# Design review: a nanobody against a DUF2442 domain-containing protein

Target, a DUF2442 domain-containing protein from Bifidobacterium: MIEINGIMYASNPTPEIKVTAARTTGDHILLVTFSTGETRLVDATEWYDSPAFRPLQDEDVFENFEIDHGVLTWENGDVDISPTYLYDHSYEYSTIR

Starting nanobody, numbered sequentially along the chain: QVQLQESGGGLVQPGGSLRLSCAASGFTFSKSEMGWVRQAPGEGREWVSAINSYGDRTYYADSVKGRFTIARDNVKNTLYLLMDSLKSDDTAVYYCARVALVLAGNLFEFDYWGQGTQVTVSS

Backbone model:
């Protein structure tokens, strides 16, 4: 990341982020471990305004996810999400625990 | 309410350069992925470029890769598109757009866009 005259530029491509593990705590919340080594909280309800993700409002659909080549997927791969987008919109999982 | 205001378009000769700007308000700009979409006369809208919320990951359509640079200023809430080596095929209205969600394979879903700014590359 390079900032020049208040404008931020990417100086080099960063390595692609991948999902390495995921589990649910219920209530449409995932704990996702990324290739960065971090485990972060993901709130899937933030996606439900998108027509592609509306089926995940059904808890059985939401909970039936897979990781396919580092990508979190549902519905046998018919629904997926960018790992980088997922990481950028995730929340810090408290280290207090 | 989301507002996006593009500027910086104009008439330019082939091989020339332009810098487009987009002033954003009504949402938390620094938390949103942003992009540029263009529409040539008689064509549908074409994705051009996108940038993640932090600004360290950039994405380009093959047709503009190596010629266009997307950038953002999260302090000024402004998105930029630096266009170099312009060709007649780049003639279009360019829209600043907010990303709603990104699917795998860098498929960007846009939910808001501005009025657009005209770029004309004329021989």
């Amino acid at each position: 990341m390079i900032e020049i005259n208040g404008i931020m530029y990417a100086s080099n491509p960063t390595p692609e982020i991948k999902v390495t593990a995921a589990r649910t705590t219920g209530d449409h919340i995932l704990l996702v471990t990324f290739s960065t080594g971090e485990t972060r909280l993901v709130d899937a309800t933030e996606w439900y305004d998108s027509p592609a993700f509306r089926p995940l409002q059904d808890e059985d659909v939401f909970e039936n996810f897979e990781i396919d080549h580092g990508v979190l997927t549902w519905e046998n791969g018919d629904v997926d999400i960018s790992p980088t987008y997922l990481y950028d919109h995730s929340y810090e999982y408290s280290t207090i625990r | 309410q989301v507002q996006l205001q593009e500027s910086g378009g104009g008439l330019v000769q082939p091989g020339g350069s332009l810098r487009l700007s987009c002033a954003a308000s009504g949402f938390t700009f620094s938390k949103s992925e942003m992009g540029w979409v263009r529409q040539a006369p008689g064509e549908g809208r074409e994705w051009v470029s996108a940038i993640n919320s932090y600004g360290d990951r950039t994405y380009y359509a093959d047709s503009v890769k190596g010629r266009f640079t997307i950038a953002r200023d999260n302090v000024k809430n402004t998105l930029y598109l630096l266009m170099d080596s312009l060709k007649s095929d780049d003639t279009a209205v360019y829209y600043c757009a907010r990303v709603a969600l990104v699917l795998a394979g860098n498929l960007f879903e846009f939910d808001y866009w501005g009025q657009g700014t005209q770029v004309t590359v004329s021989s």

All structures and binding outcomes here are computed predictions, and none has been measured.

## Round 1: K31R and S53P

After K31R and S53P, the binder is predicted to hold the target far more tightly than the starting design does. In CDR1, K31 only grazes target H89, while R31 grazes both H89 and Y91. In CDR2, proline turns a marginal contact with target D88 into packing. The pose shifts, bringing binder Y54 against D88 too and taking binder D56 off target M1. Better packing around D88 may explain the gain, though neither change is isolated. This variant becomes the parent, the design that later changes build on.

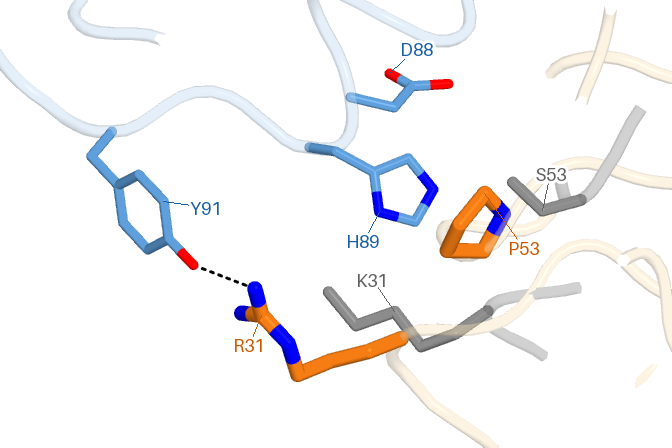
K31R and S53P, with old side chains in gray, new ones in orange, and target D88, H89 and Y91 in blue. In every panel, a dashed line is a polar contact in that particular model; only those that persist from model to model count as bonds in the text.

## Round 2: L101G

With L101G, the modelled binder holds the target much less firmly. In the parent, this CDR3 leucine lies against the target's aromatic W47, F53 and Y85. The glycine variant cannot be placed reliably, probably because it leaves that hydrophobic cluster uncovered and makes the loop more flexible.

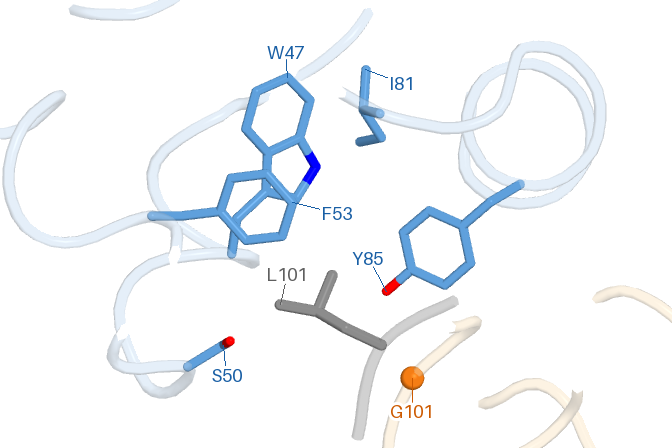
L101G among target W47, S50, F53, I81 and Y85.

## Round 3: R31L, L101M, A104I and F108Y

Carrying R31L, L101M, A104I and F108Y, the binder is expected to bind far worse than the parent. Besides L101, the main contact altered is binder A104, which sits against target V71 and D80 and hydrogen-bonds to D80 through its backbone. Isoleucine might crowd that spot, but with no dependable pose, no single change can be blamed.

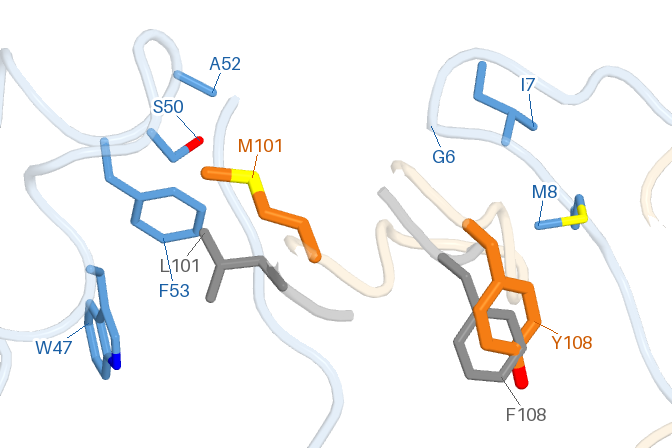
L101M and F108Y overlaid on the parent's pose, near target I7, M8, W47 and F53.

## Round 4: L101S and L107E

With L101S and L107E, the binder's predicted hold loosens sharply. Serine hydrogen-bonds to target S50 and still touches F53, but gives up W47 and Y85. Binder position 107 has no stable contact before or after. The new polar bond seems a poor trade for hydrophobic packing, although the added charge could also contribute.

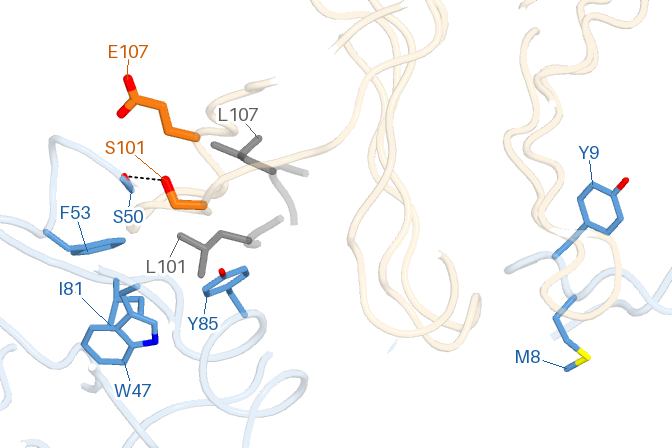
L101S and L107E with target Y9, W47, S50, F53 and Y85.

## Round 5: Y59T and L107H

Judged against the parent, the variant with Y59T and L107H has a looser computed hold. Binder Y59 brushes target N12 and T84, whereas neither new residue makes a lasting contact. As the pose shifts, binder R57 exchanges its contacts with target P15 and I17 for a salt bridge to D88, and binder R19 meets target I7. These mixed effects do not clearly explain the loss.

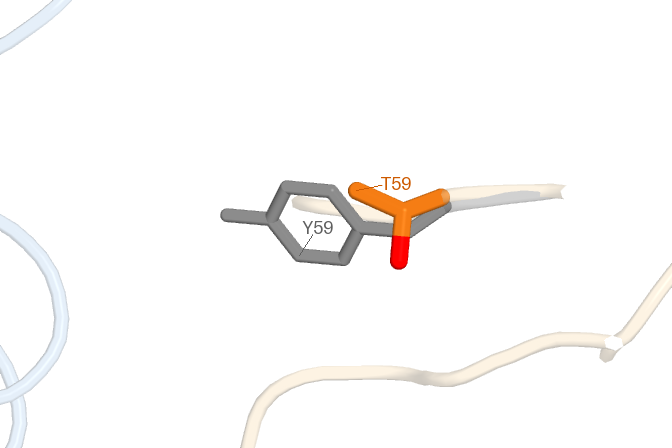
Y59T with the parent overlaid on the variant's pose and no target residue close enough to draw.

## Round 6: P53R and F108I

After P53R and F108I, the binder is predicted to hold on far more loosely than the parent, and its placement becomes uncertain. In the parent, P53 rests on target D88 and F108 has no steady partner. Arginine might seem a match for aspartate, but it may be too bulky here, or the loop may need proline's rigidity. F108I could matter too.

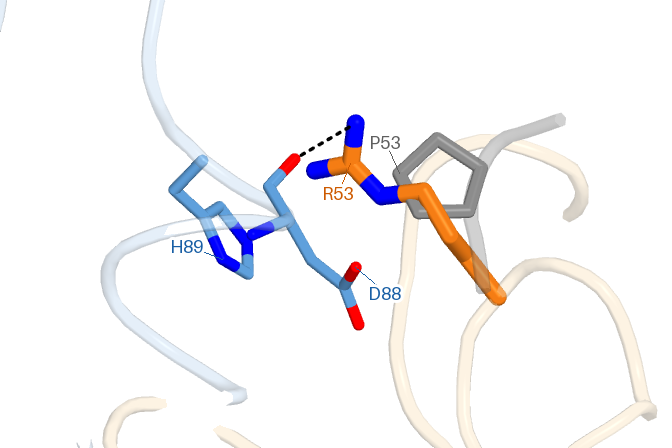
P53R beside target D88 and H89.

## Round 7: T58S, V102H, L103T and N106Y

With T58S, V102H, L103T and N106Y, the modelled binder holds the target much less firmly and finds no convincing pose. The parent's V102 pairs its backbone with target S82 and packs against S82 and Y85, while its L103 covers target F53. Making both more polar plausibly weakens this stretch of CDR3, though the other changes are not ruled out.

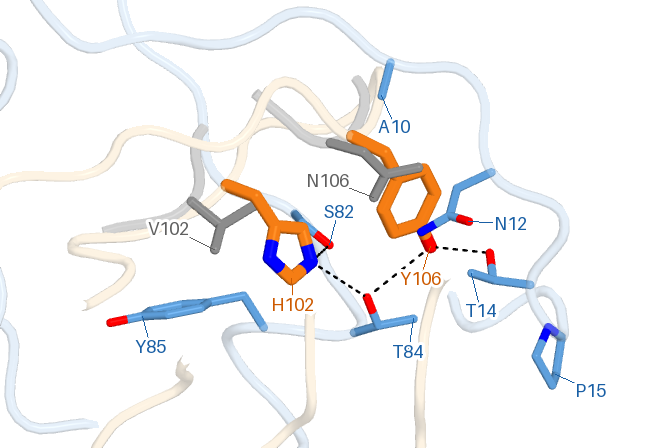
V102H and N106Y near target N12, T14, S82 and Y85.

## Round 8: L101W

Carrying L101W, the binder is expected to bind far worse than the parent. Tryptophan touches target F53 and D80 but loses W47 and Y85. Binder E109 also loses its hydrogen bond to target S50, and binder R57 leaves target I17. Hydrophobicity alone is apparently not enough, as the broad, rigid ring seems unable to sit where leucine does.

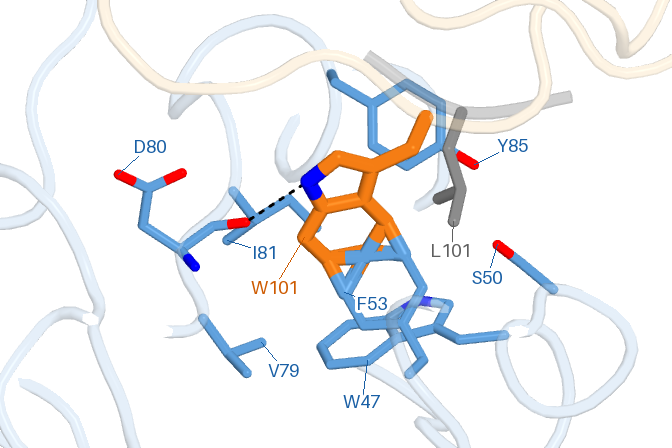
L101W among target W47, F53, D80 and Y85.

## Round 9: L101F and L107E

With L101F and L107E, the predicted hold loosens. In a shifted pose, phenylalanine lies on target S50, A52 and F53, again missing W47 and Y85, and binder E107 finds no partner. Binder L103 comes off target F53, and binder E109 loses its bond to target S50. This suggests another shape mismatch at 101, though L107E confounds the comparison.

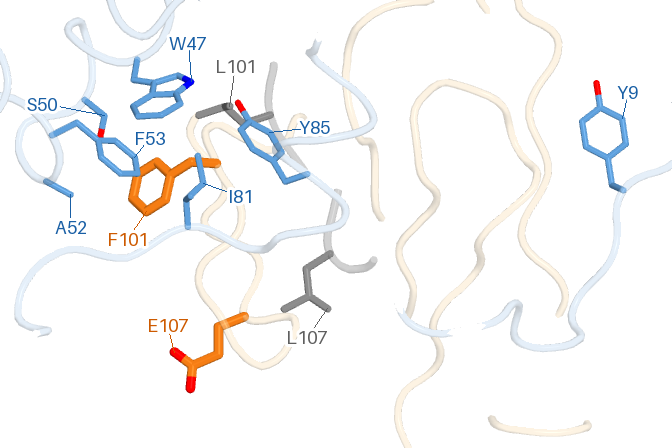
L101F and L107E with target Y9, W47, A52, F53 and Y85.

## Round 10: L103Y

Judged against the parent, still the round 1 design, the L103Y variant's computed hold is firmer. Leucine touches only target F53, while tyrosine, in a shifted pose, also covers A52. Broader packing on this helical patch is the likely benefit. L103Y is carried forward.

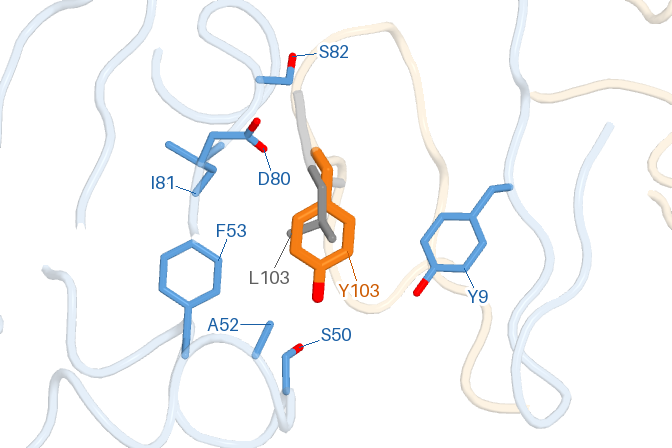
L103Y beside target S50, A52, F53 and D80.

## Round 11: E33G, Y54S, Y103L and G105Y

After E33G, Y54S, Y103L and G105Y, the binder is predicted to hold on far more loosely than the parent, with no reliable pose. Binder E33 normally packs against target Y85 and H89 and hydrogen-bonds to H89, and binder Y54 leans on target D88. The variant trims both, undoes the previous gain and adds bulk at 105, so several causes are plausible.

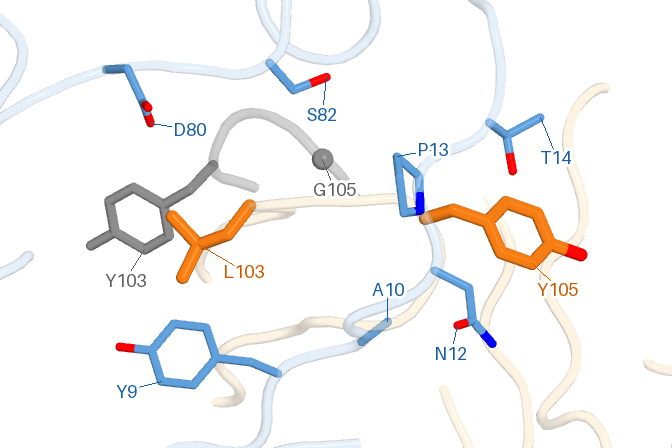
Y103L and G105Y overlaid on the parent's pose, near target Y9, N12, D80 and S82.

## Round 12: L101M, V102I, Y103L and N106G

With L101M, V102I, Y103L and N106G, the modelled binder holds the target more firmly. Methionine keeps leucine's contacts in the parent, target W47, F53, I81 and Y85, and adds S50. Binder I102 preserves valine's interactions, while L103 gives up target A52. Where binder N106 only skims target E16, G106 forms a backbone hydrogen bond with target N12.

The pose also shifts. Binder R31 gains a salt bridge to target E46 and a hydrogen bond to the H89 backbone, framework V37 meets target M1, and binder P53 leaves target D88. Methionine's flexibility and glycine's backbone freedom may let CDR3 settle better, but the credit belongs to the set. This variant becomes the parent.

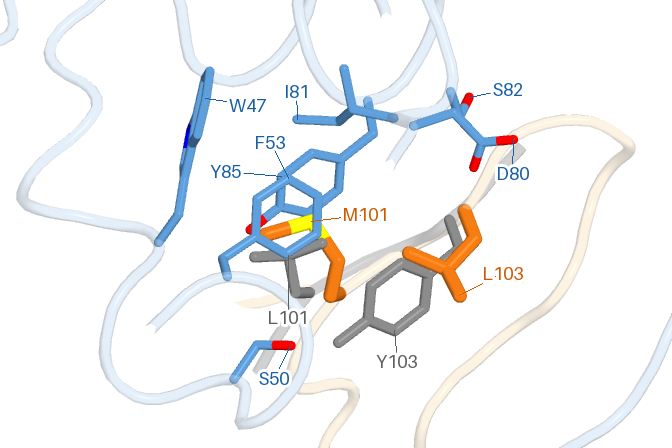
L101M and Y103L among target W47, S50, F53, I81 and Y85.

## Round 13: L107E

Carrying L107E, the binder is expected to bind far worse than the parent. Although unengaged in earlier rounds, binder L107 now packs against target Y9 and S11. Glutamate loses both contacts, binder V37 separates from target M1 and M8, and binder F110 leaves M1. A charge appears poorly tolerated against this N-terminal strand.

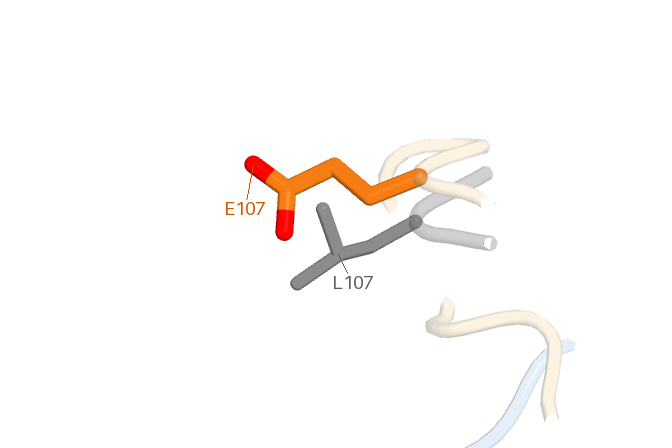
L107E with the parent overlaid on the variant's pose and no target residue within drawing range.

## Round 14: E33G, M101I, I102V and L107K

With E33G, M101I, I102V and L107K, the predicted hold loosens greatly. Binder positions 33 and 107 lose their contacts, and CDR3 moves to another surface, with I101 on target R23 and V102 on target A22, F65 and I67. The move suggests that too little remains to anchor the original site.

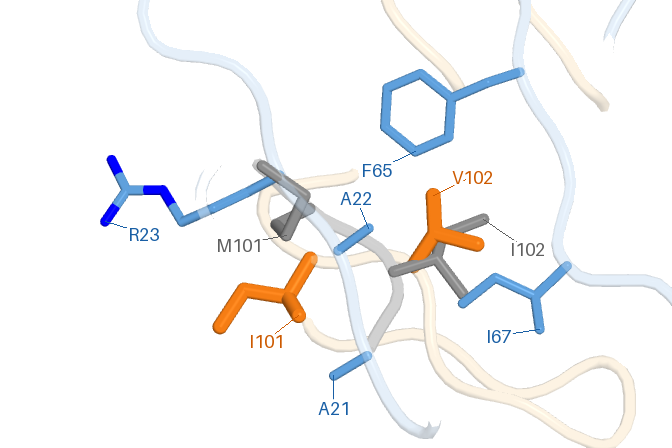
M101I and I102V with the parent overlaid on the variant's pose, near target A22, R23, F65 and I67.

## Round 15: G106R

Judged against the parent, the G106R variant's computed hold is far looser, and no trustworthy pose emerges. Glycine's backbone bond to target N12 brings the two chains close together. Arginine probably lacks room there or cannot adopt the same backbone shape.

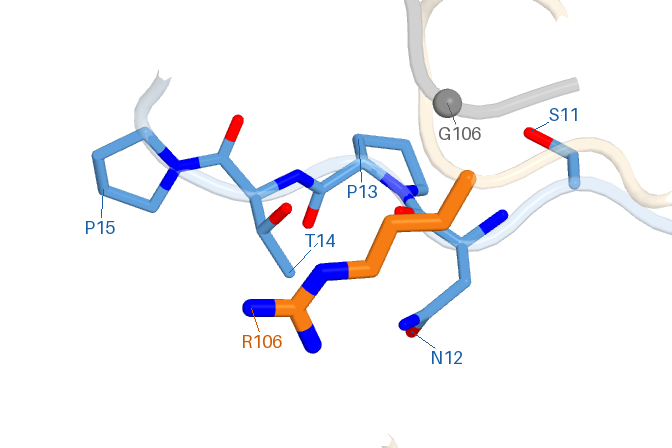
G106R overlaid on the parent's pose, beside target S11, N12, P13 and T14.

## Round 16: R31Y

After R31Y, the binder is predicted to hold on far more loosely than the parent and cannot be placed with confidence. Arginine forms a salt bridge with target E46, hydrogen-bonds to Y91 and the H89 backbone, and lies against Y91. Tyrosine lacks the positive charge and presumably cannot reproduce that network.

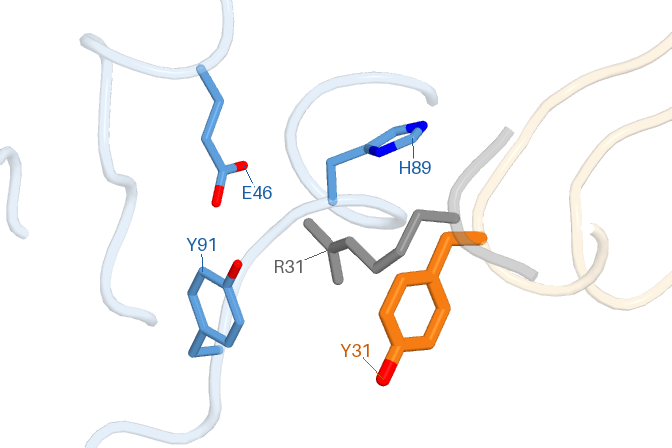
R31Y beside target E46, H89 and Y91.

## Round 17: E33R, Y54S, V99I and G105F

With E33R, Y54S, V99I and G105F, the modelled binder holds the target much less firmly, without a settled pose. Binder E33 sits near the like-charged target D88, so reversal looks attractive, but it risks the hydrogen bond to target H89. Y54S also removes a ring that packs on D88, and G105F adds one near target S11 to P13. Their separate costs are unknown.

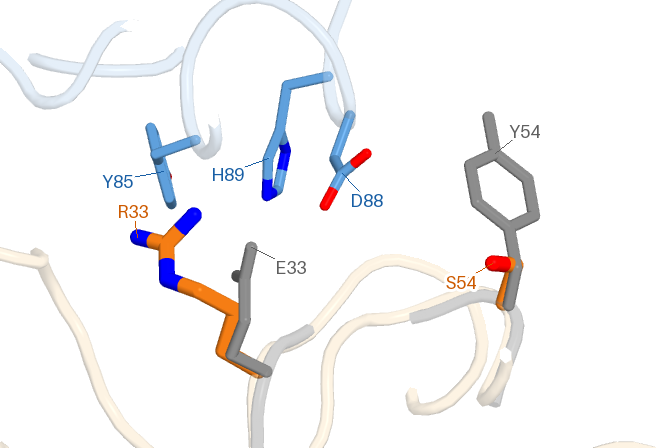
E33R and Y54S overlaid on the parent's pose, near target Y85, D88 and H89.

## Round 18: E33T, N52Y, M101F and L103T

Carrying E33T, N52Y, M101F and L103T, the binder is expected to bind far worse than the parent, and its pose is unresolved. The changes replace the hydrogen-bond partners of target H89 and D88, along with both side chains covering target F53. The result agrees with earlier trouble from rings at binder position 101 but does not isolate it.

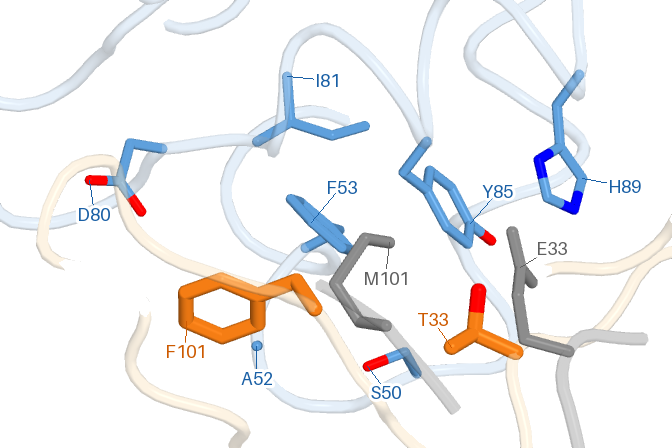
M101F and E33T among target F53, I81, Y85 and H89.

## Round 19: E33G, I102V, G106N and L107N

With E33G, I102V, G106N and L107N, the predicted hold loosens sharply, leaving no credible pose. I102V and G106N restore residues that earlier parents tolerate. Suspicion therefore falls more on removing the side chains that meet target H89 and Y9, though the backbone bond to target N12 may suffer too. The parent stands.

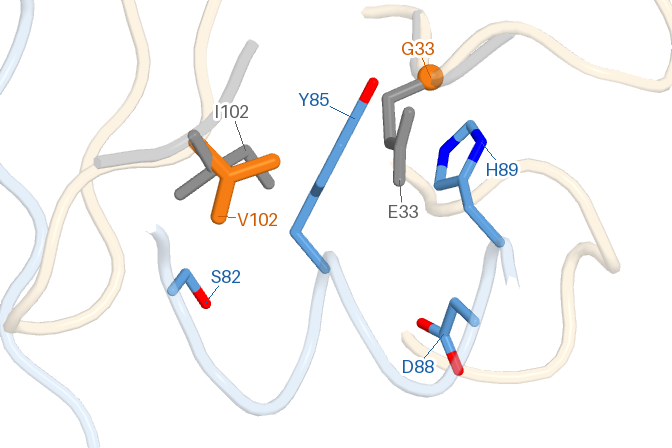
I102V and E33G overlaid on the parent's pose, near target S82, Y85, D88 and H89.

## The design with K31R, S53P, L101M, V102I and N106G

The round 12 variant ranks best overall, with a confidently modelled interface and far better predicted binding than the start.

Its sequence: QVQLQESGGGLVQPGGSLRLSCAASGFTFSRSEMGWVRQAPGEGREWVSAINPYGDRTYYADSVKGRFTIARDNVKNTLYLLMDSLKSDDTAVYYCARVAMILAGGLFEFDYWGQGTQVTVSS

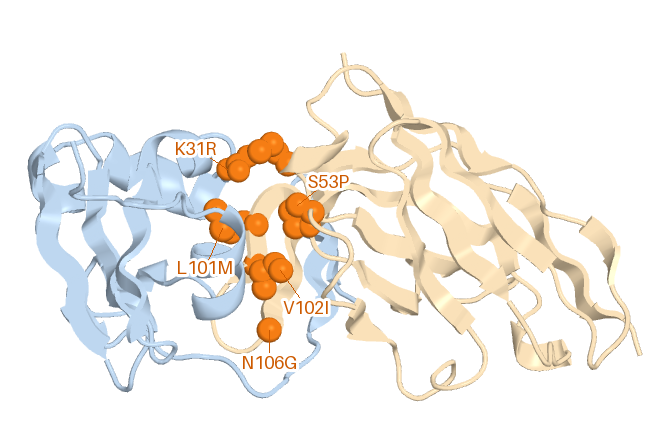
The whole final complex, with the target pale blue, the binder pale orange and side chains that differ from the start as orange spheres.

## What the predictions favor

The predictions favor a flexible aliphatic side chain, methionine or leucine, at binder position 101, reaching target W47, F53 and Y85 together. Beside it, they favor isoleucine or valine at 102, backbone-paired with target S82, and leucine or tyrosine at 103 over target F53. Tyrosine wins the direct comparison but is untested in the final design.

Along the target's N-terminal segment, they favor glycine at binder 106 and a hydrophobic residue at 107. Binder F108 and F110 pair their backbones with target A10 and M8, supported by framework V37, R45, W47 and W113.

At the polar edge, they favor arginine at binder 31 facing target E46, with binder N52, Y54 and R57 around target D88. Binder E33 is best left on target H89, although it is never changed alone.

The clearest things to avoid are glycine or tryptophan at 101, a large side chain at 106, negative charge at 107 and loss of the arginine at 31, each of which alone greatly weakens predicted binding.